# Mutational analysis of an antibody Fv designed against a heavy-metal-associated domain

The target is a heavy-metal-associated domain-containing protein from Rhodospirillales.

Target sequence: MLNLKVEGINCGGCVSSIKKALAVAAPGAEVAVDIPTGAVKVTGAADRGKVVAAIEDAGYDVTGGVA

Starting Fv, numbered sequentially along each chain: VH: EVQLLESGGGLVQPGGSLRLSCAASGFTSGYGPMSWVRQAPGKGLEWVSAILSLVGITYYADSVKGRFTISRDNSKNTLYLQMNSLRAEDTAVYYCAKFTFSKPEDTFWGQGTLVTVSS VL: DIQMTQSPSSLSASVGDRVTITCRASQSIDSALNWYQQKPGKAPKLLIYAADKLQSGVPSRFSGSGSGTDFTLTISSLQPEDFATYYCQQSYNESRTFGQGTKVEIK

Computed backbone of the complex, before any changes:
């Protein structure tokens, strides 16, 4: 399970964009996004590097996280 | 420093095809959305298409769906727009742009390339 | 696609005037709205992002407001260099649609 801190999440469209990118990068993973905190939880993905790269490819900064 | 340079514009007849290129330089990673935006002479800006460069998800304006295809060659750091079945209303300067949600200072535009669709 | 509608299409104003331009989205876009300035022959320049945040290097006479569907760009005291065309752009999703533009002319 990955717990990431992501900057720039401030609307429902942001959540949809992140989830679409992660559906490609981590197929089958469960994604929960908490807009107020910028927390992104990814369950069922082992590769943190691919998850971070996909979020950044969607246009958001990953600034932290507890693996 | 990031720079975007468009090429491939020109004169084409209705029903014809063109492929636009956008060479990107100064990127360290190449992540983030890349877009095509066009502007018809004397008219406003129109968003055309976007791609997420790494994951490859594509988006199109309704006016170009089925006719235009956006793609990226990551090995050449180059964005493409394949334009088929061109119409007079596609006549415009086409800009390559990079937009972000979290770093607005990282918004970049190319100089544009002119596409003229006329018999 | 999210449709963006600007008003007015054009306006004439004098140096020192307060100018107000509006933009309406076809659905709520929260605060995901940008304002651009474009001068003839040049690529657009970002002025305001996230509805009300001023881009670095942009004069403080520019301000933005609004959320949801209705947004406003204000120039508090128009300067000679502000005669240009202004566009709103939604940044709610990847289909970053623009308004049709507002031309601000000297009178």
């Amino acid at each position: 399970m990955l717990n990431l801190k992501v900057e720039g999440i401030n609307c429902g469209g942001c959540v949809s964009s992140i989830k679409k990118a992660l559906a490609v990068a981590a197929p089958g993973a469960e994604v929960a996004v908490d807009i107020p905190t910028g927390a992104v939880k990814v369950t069922g993905a082992a590769d943190r590097g691919k998850v971070v790269a996909a979020i950044e490819d969607a246009g958001y900064d990953v600034t932290g996280g507890v693996a | 420093e990031v720079q975007l340079l468009e090429s491939g514009g020109g004169l084409v007849q209705p029903g014809g095809s063109l492929r636009l290129s956008c060479a990107a330089s100064g990127f360290t990673s190449g992540y983030g959305p890349m877009s095509w935006v066009r502007q018809a002479p004397g008219k406003g800006l129109e968003w055309v298409s976007a791609i997420l460069s790494l994951v490859g998800i594509t988006y199109y304006a309704d006016s170009v769906k089925g006719r235009f295809t956006i793609s990226r060659d990551n090995s050449k750091n180059t964005l493409y727009l394949q334009m088929n079945s061109l119409r007079a209303e596609d006549t415009a300067v086409y800009y390559c742009a990079k937009f972000t949600f979290s770093k607005p200072e990282d918004t970049f535009w190319g100089q544009g390339t002119l596409v003229t669709v006329s018999s | 696609d999210i449709q963006m509608t600007q008003s007015p299409s054009s306006l004439s104003a004098s140096v020192g005037d307060r100018v107000t331009i509006t933009c309406r989205a076809s659905q709520s876009i929260d605060s995901a709205l940008n304002w651009y300035q474009q001068k003839p022959g040049k690529a657009p320049k970002l002025l305001i992002y996230a509805a009300d945040k001023l881009q670095s290097g942009v004069p403080s006479r520019f301000s933005g407001s609004g959320s949801g569907t209705d947004f406003t760009l204000t120039i508090s005291s128009l300067q000679p260099e502000d005669f240009a065309t202004y566009y709103c752009q939604q940044s709610y999703n990847e289909s970053r649609t623009f308004g049709q533009g507002t031309k601000v002319e000297i009178k």

All structures and binding effects described here are computational predictions that await experimental testing.

## 1. Heavy L52R/L54T

Heavy L52R/L54T causes a large predicted loss against the starting design, which serves as the template. Both CDR-H2 leucines originally lie against target D57, with heavy L52 also reaching target A58 and heavy L54 reaching target A53. The variant has no reliable bound pose. A long, charged arginine may fit poorly against this alanine-rich helix, but its effect cannot be separated from that of the shorter, polar threonine.

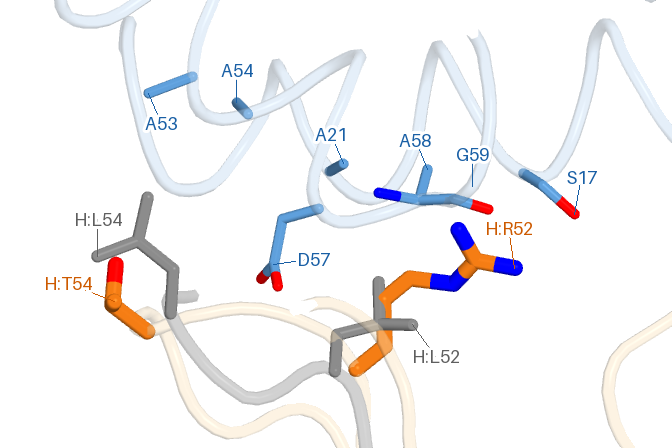
Heavy L52R/L54T overlaid on the template pose near target A53, D57 and A58, with old side chains gray, new ones orange and target residues blue. These views use one predicted model apiece and draw its polar contacts as dashes; a bond that most other predictions lack is treated as absent in the text.

## 2. Heavy Y31F/T100S

With heavy Y31F/T100S, predicted binding is essentially unchanged, and the template is kept. Lacking the tyrosine hydroxyl, heavy F31 in CDR-H1 still meets target E56 but leaves target A53. Heavy residue 100 only grazes target G59 in either form. Heavy G32 and S53 lose their backbone hydrogen bonds to target D57, a loss perhaps offset by a new bond between the backbones of heavy G32 and target E56.

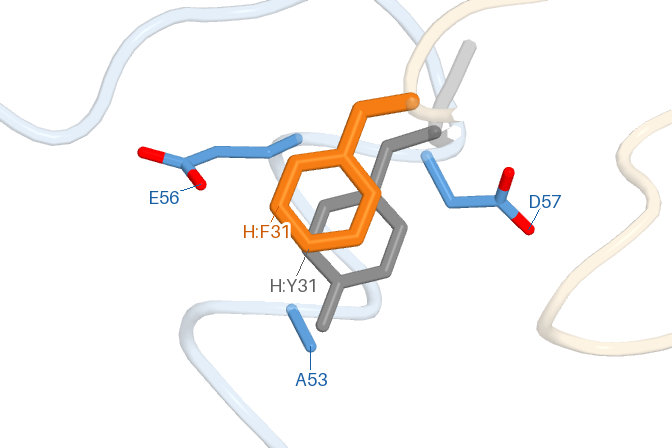
Heavy Y31F beside target A53, E56 and D57.

## 3. Heavy T100S and light Y92E

Predicted affinity decreases when heavy T100S is paired with light Y92E. In the template, light Y92 of CDR-L3 covers target C11, G12 and G13. Glutamate keeps the C11 contact and the hydrogen bond to the G13 backbone but no longer rests on the glycines, whose exposed main chain probably suits a flat ring. Heavy S100 remains marginal, and a new hydrogen bond from heavy S102 to target D61 does not compensate.

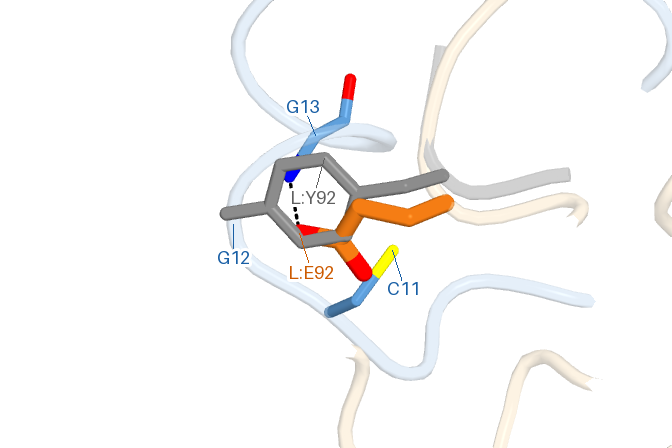
Light Y92E beside target C11, G12 and G13.

## 4. Heavy G32Y/L54V

Heavy G32Y/L54V is far inferior to the template by the score. Both original residues hydrogen-bond to target D57 through their backbones, and the leucine also lies against target A53 and D57. The variant cannot be placed with confidence. A tyrosine may crowd a site that glycine approaches closely, while valine offers less reach than leucine.

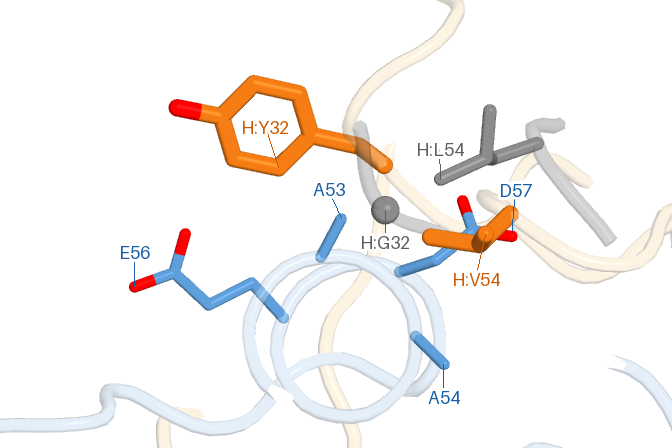
Heavy G32Y/L54V overlaid on the template pose near target A53, A54, E56 and D57.

## 5. Heavy Y31D/F101Y

Predicted binding is greatly reduced by heavy Y31D/F101Y. In the template, heavy Y31 contacts target A53 and E56, while heavy F101 of CDR-H3 sits against target Y60 and pairs its backbone with target G59. No dependable pose emerges for the variant. Aspartate could be repelled by the acidic target E56 and D57, or the added hydroxyl at heavy 101 could be hard to accommodate.

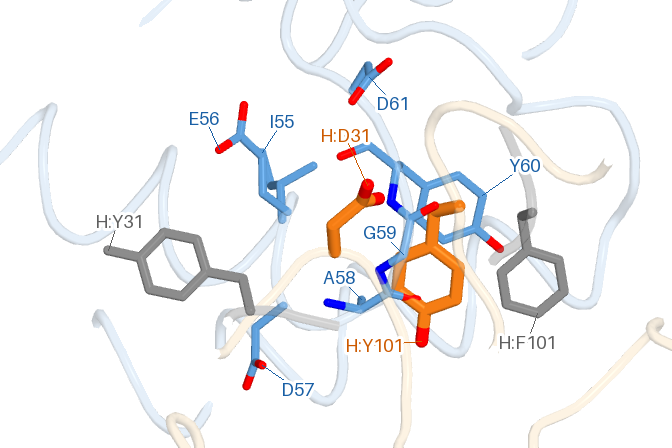
Heavy Y31D/F101Y overlaid on the template pose near target E56, D57, G59 and Y60.

## 6. Heavy Y31F/P33S

Heavy Y31F/P33S gives a large predicted loss. Heavy P33 normally rests on target A58 and G59, and the variant's own contacts are too uncertain to read. Because heavy Y31F is tolerated in variant 2, the proline replacement is the likelier cause, although it is not tested alone. Serine would remove both a nonpolar ring and a restraint on the shape of CDR-H1.

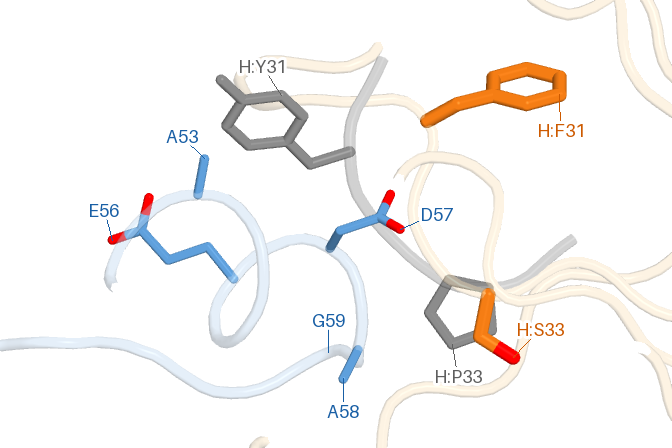
Heavy Y31F/P33S with target A53, E56, A58 and G59.

## 7. Heavy S53V/F101H

Heavy S53V/F101H improves predicted binding and becomes the template. Heavy V53 keeps the backbone hydrogen bond to target D57, which needs no serine hydroxyl. Heavy H101, a smaller and more polar ring, preserves the backbone pairing with target G59 and the contact with target Y60.

Nearby, heavy S102 shifts its hydrogen bond from the backbone of target D61 to the side chain, and heavy K103 loses its salt bridge to that residue. These contacts do not readily explain the gain, and neither mutation can be credited alone.

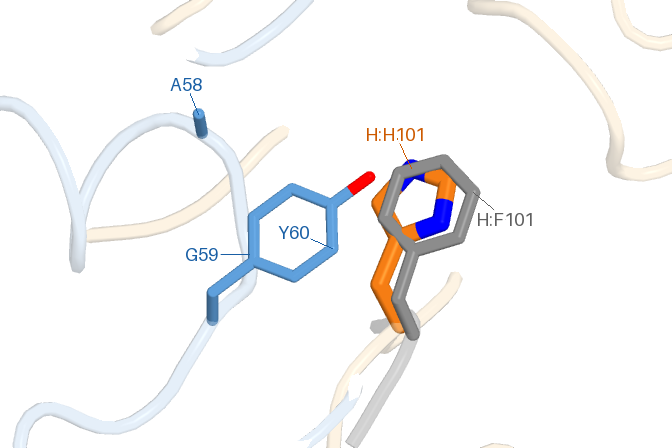
Heavy F101H beside target A58, G59 and Y60.

## 8. Heavy T100S and light E94M

Predicted affinity increases with heavy T100S and light E94M, and both are carried forward. In CDR-L3, light 94 trades a hydrogen bond to target S17 for nonpolar contact with target A58. Heavy S100 still only brushes target G59, but its neighbors rearrange. Heavy H101 gains a hydrogen bond to target N10 and contact with target C14, while heavy S102 gains a bond to the backbone of target E7 and gives up bonds to target G59 and D61.

Since heavy T100S brings no gain in variants 2 and 3, methionine is a plausible contributor, supplying a hydrophobic partner for the alanine. The serine could, however, behave differently next to heavy H101.

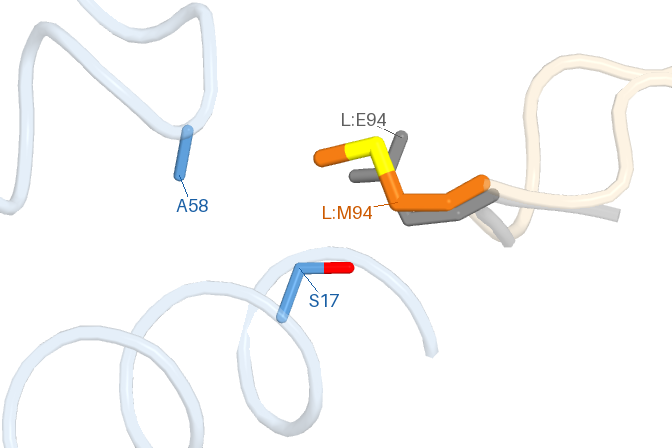
Light E94M with target S17 and A58.

## 9. Heavy Y31W/E105G/D106R

Heavy Y31W/E105G/D106R yields a predicted gain and is adopted as the template. Heavy Y31 contacts target A53 and D57 in the preceding template, whereas tryptophan makes no persistent contact. Neither acidic CDR-H3 residue engages the target steadily, and of their replacements only heavy R106 grazes target D61. Heavy K103 gains a salt bridge to target E7, and heavy G32 loses its backbone bond to target D57.

Removing two negative charges and adding a positive one may suit this acidic surface, and glycine may let the loop adjust. The three contributions remain unresolved.

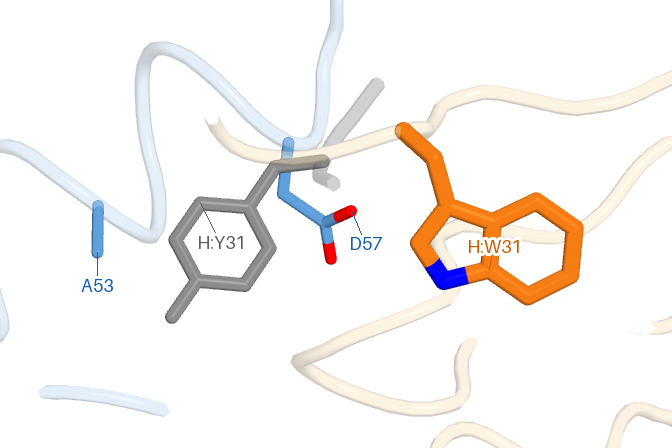
Heavy Y31W with target A53 and D57.

## 10. Heavy L54I and light I29M

Heavy L54I with light I29M leaves predicted binding about the same, so the template stands. Heavy I54 loses contact with target A53 but retains both the packing and the backbone hydrogen bond at target D57, suggesting that D57 is the more important partner. Light 29 lies at the fringe of target C11 with either side chain.

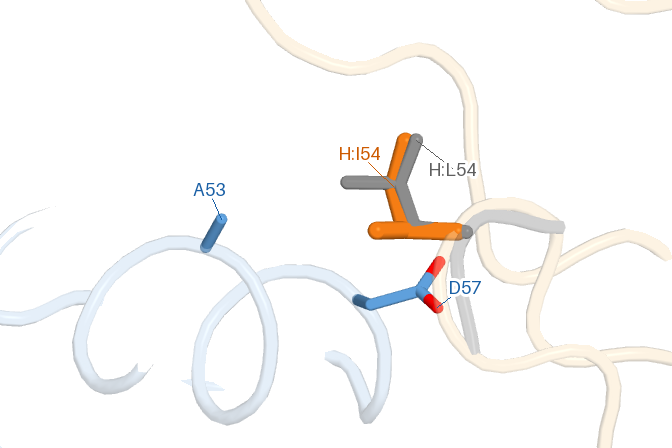
Heavy L54I beside target A53 and D57.

## 11. Heavy S102T and light D30E

The variant carrying heavy S102T and light D30E is inferior by the score. Heavy S102 bonds to the backbone at target E7, G59 and D61. Threonine still bonds to the first two, but loses the D61 bond and the contact with target Y60 while meeting target G8.

In CDR-L1, light E30 keeps the aspartate's contacts with target C11 and G12. Light A32 parts from target C11, and heavy Y59 gains contact with target K20. Each mutation adds just one carbon, so at least one site appears sensitive to size.

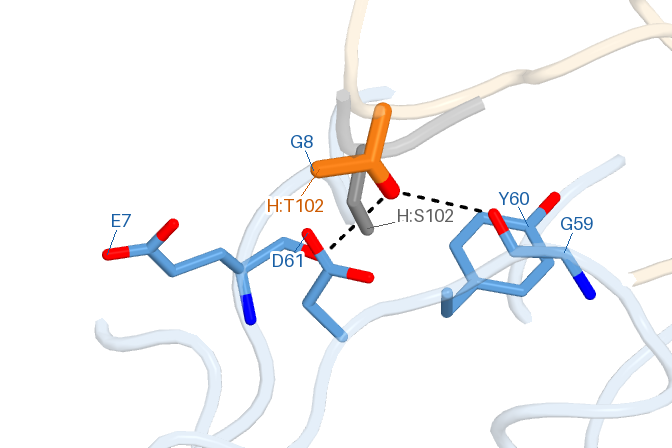
Heavy S102T among target E7, G8, G59, Y60 and D61.

## 12. Heavy P33L/S102T and light D30S

Predicted affinity decreases sharply with heavy P33L/S102T and light D30S. These mutations alter the template's contacts at three places: target A58 and G59, the backbone around target E7 and D61, and target C11 and G12, respectively. No trustworthy pose is obtained. As in variant 6, a large loss accompanies removal of heavy P33, which suggests a need for its compact, rigid ring without proving it.

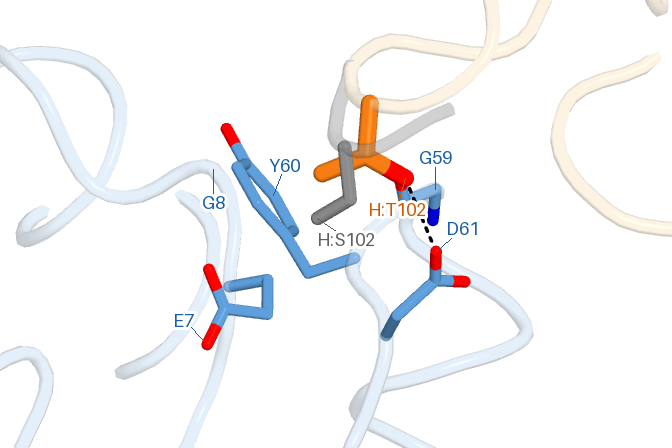
Heavy S102T with target E7, G8, G59, Y60 and D61.

## 13. Heavy K103I and light S31G

Heavy K103I and light S31G produce no appreciable change in predicted binding and are not retained. Heavy K103 forms salt bridges with target E7 and D61 in the template, whereas isoleucine scarcely reaches D61. Light 31 remains peripheral to target N10. The salt bridges seem to contribute little net benefit, as is common when charged groups can be solvated by water instead.

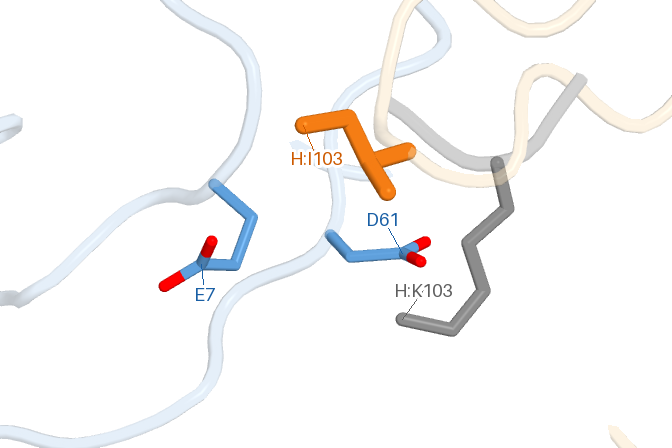
Heavy K103I beside target E7 and D61.

## 14. Heavy K103Y and light D30M

A predicted loss follows from heavy K103Y with light D30M. Tyrosine lies against target E7 and D61 without the lysine's salt bridges. Methionine keeps contact with target C11 but loses the hydrogen bond to the backbone of target G12. Because variant 13 tolerates losing the salt bridges, the missing hydrogen bond is the more likely explanation, although a cost from the bulky tyrosine is possible.

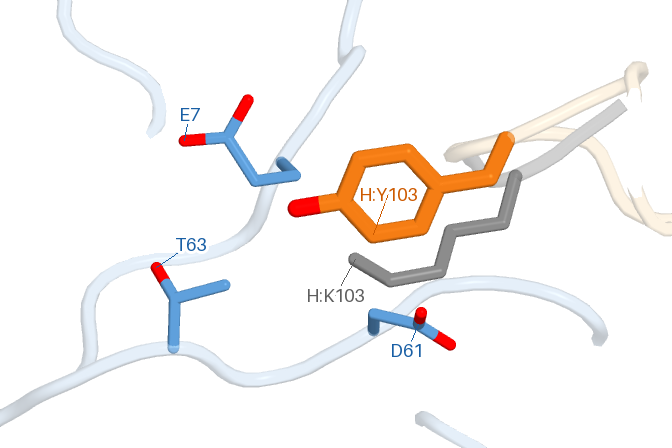
Heavy K103Y near target E7, D61 and T63.

## 15. Light A32I/Y92T

Light A32I/Y92T reduces predicted binding. The larger light I32 adds target N10 to its contact with target C11. Light T92, however, only skims the segment that tyrosine covers and loses the hydrogen bond to the backbone of target G13. Light D30 also disengages from target C11 and G12. Together with variant 3, this points to a preference for tyrosine at light 92, though isoleucine may also displace its neighbors.

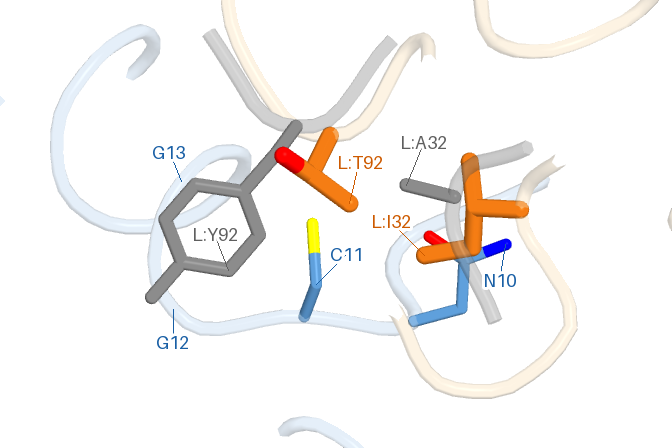
Light A32I/Y92T with target N10, C11, G12 and G13.

## 16. Heavy V53K/L54N

Heavy V53K/L54N is far inferior by the score. Heavy K53 loses the valine's backbone hydrogen bond to target D57 and forms no salt bridge in return. Heavy N54 keeps its backbone bond and adds a side-chain bond to target D57, but leaves target A53. An opposite charge and an extra polar bond apparently cannot replace the original fit of CDR-H2, though either mutation could dominate the loss.

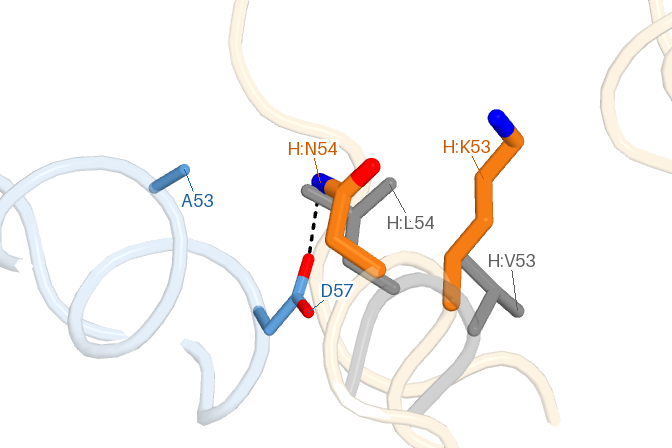
Heavy V53K/L54N beside target A53 and D57.

## Final design and target preferences

The best design is variant 9, which carries heavy Y31W/S53V/T100S/F101H/E105G/D106R and light E94M. Its predicted binding is greatly improved over the starting design, and its interface is modelled with confidence.

Final Fv: VH: EVQLLESGGGLVQPGGSLRLSCAASGFTSGWGPMSWVRQAPGKGLEWVSAILVLVGITYYADSVKGRFTISRDNSKNTLYLQMNSLRAEDTAVYYCAKFSHSKPGRTFWGQGTLVTVSS VL: DIQMTQSPSSLSASVGDRVTITCRASQSIDSALNWYQQKPGKAPKLLIYAADKLQSGVPSRFSGSGSGTDFTLTISSLQPEDFATYYCQQSYNMSRTFGQGTKVEIK

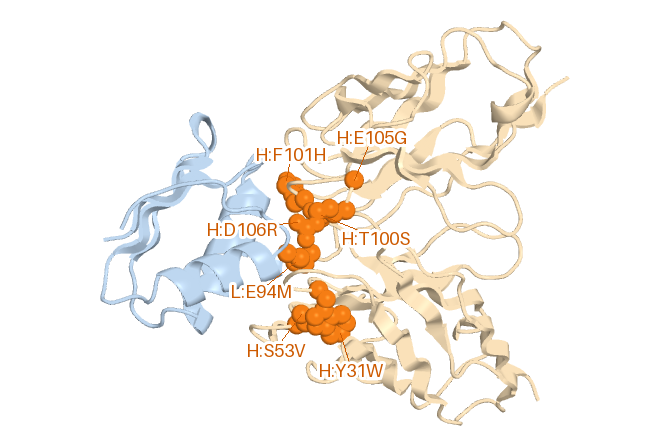
The final complex, with the target pale blue, the binder pale orange and side chains that differ from the start as orange spheres.

Along the target helix bearing A53, D57 and A58, the predictions favor backbone hydrogen bonds from heavy 53–55 to target D57, surrounded by nonpolar side chains. These include heavy P33, L52, V53 and V55, leucine or isoleucine at heavy 54, and light M94. Heavy I57 extends this patch to target K20 and V24.

At the target loops around E7–N10 and G59–D61, they favor a ring capable of hydrogen bonding at heavy 101 and a small hydroxyl side chain at heavy 102. A less acidic CDR-H3 may help, while the salt bridges of heavy K103 appear dispensable. At target C11–G13, they favor tyrosine at light 92 and a short hydrogen-bond acceptor at light 30, with a small residue at light 32.

The predictions argue against replacing heavy P33, placing long basic residues at heavy 52 or 53, shortening heavy 54, enlarging heavy G32 or S102, and removing the ring of light Y92. They also disfavor aspartate at heavy 31 combined with tyrosine at heavy 101. Because every variant combines mutations, these preferences for individual positions remain inferences.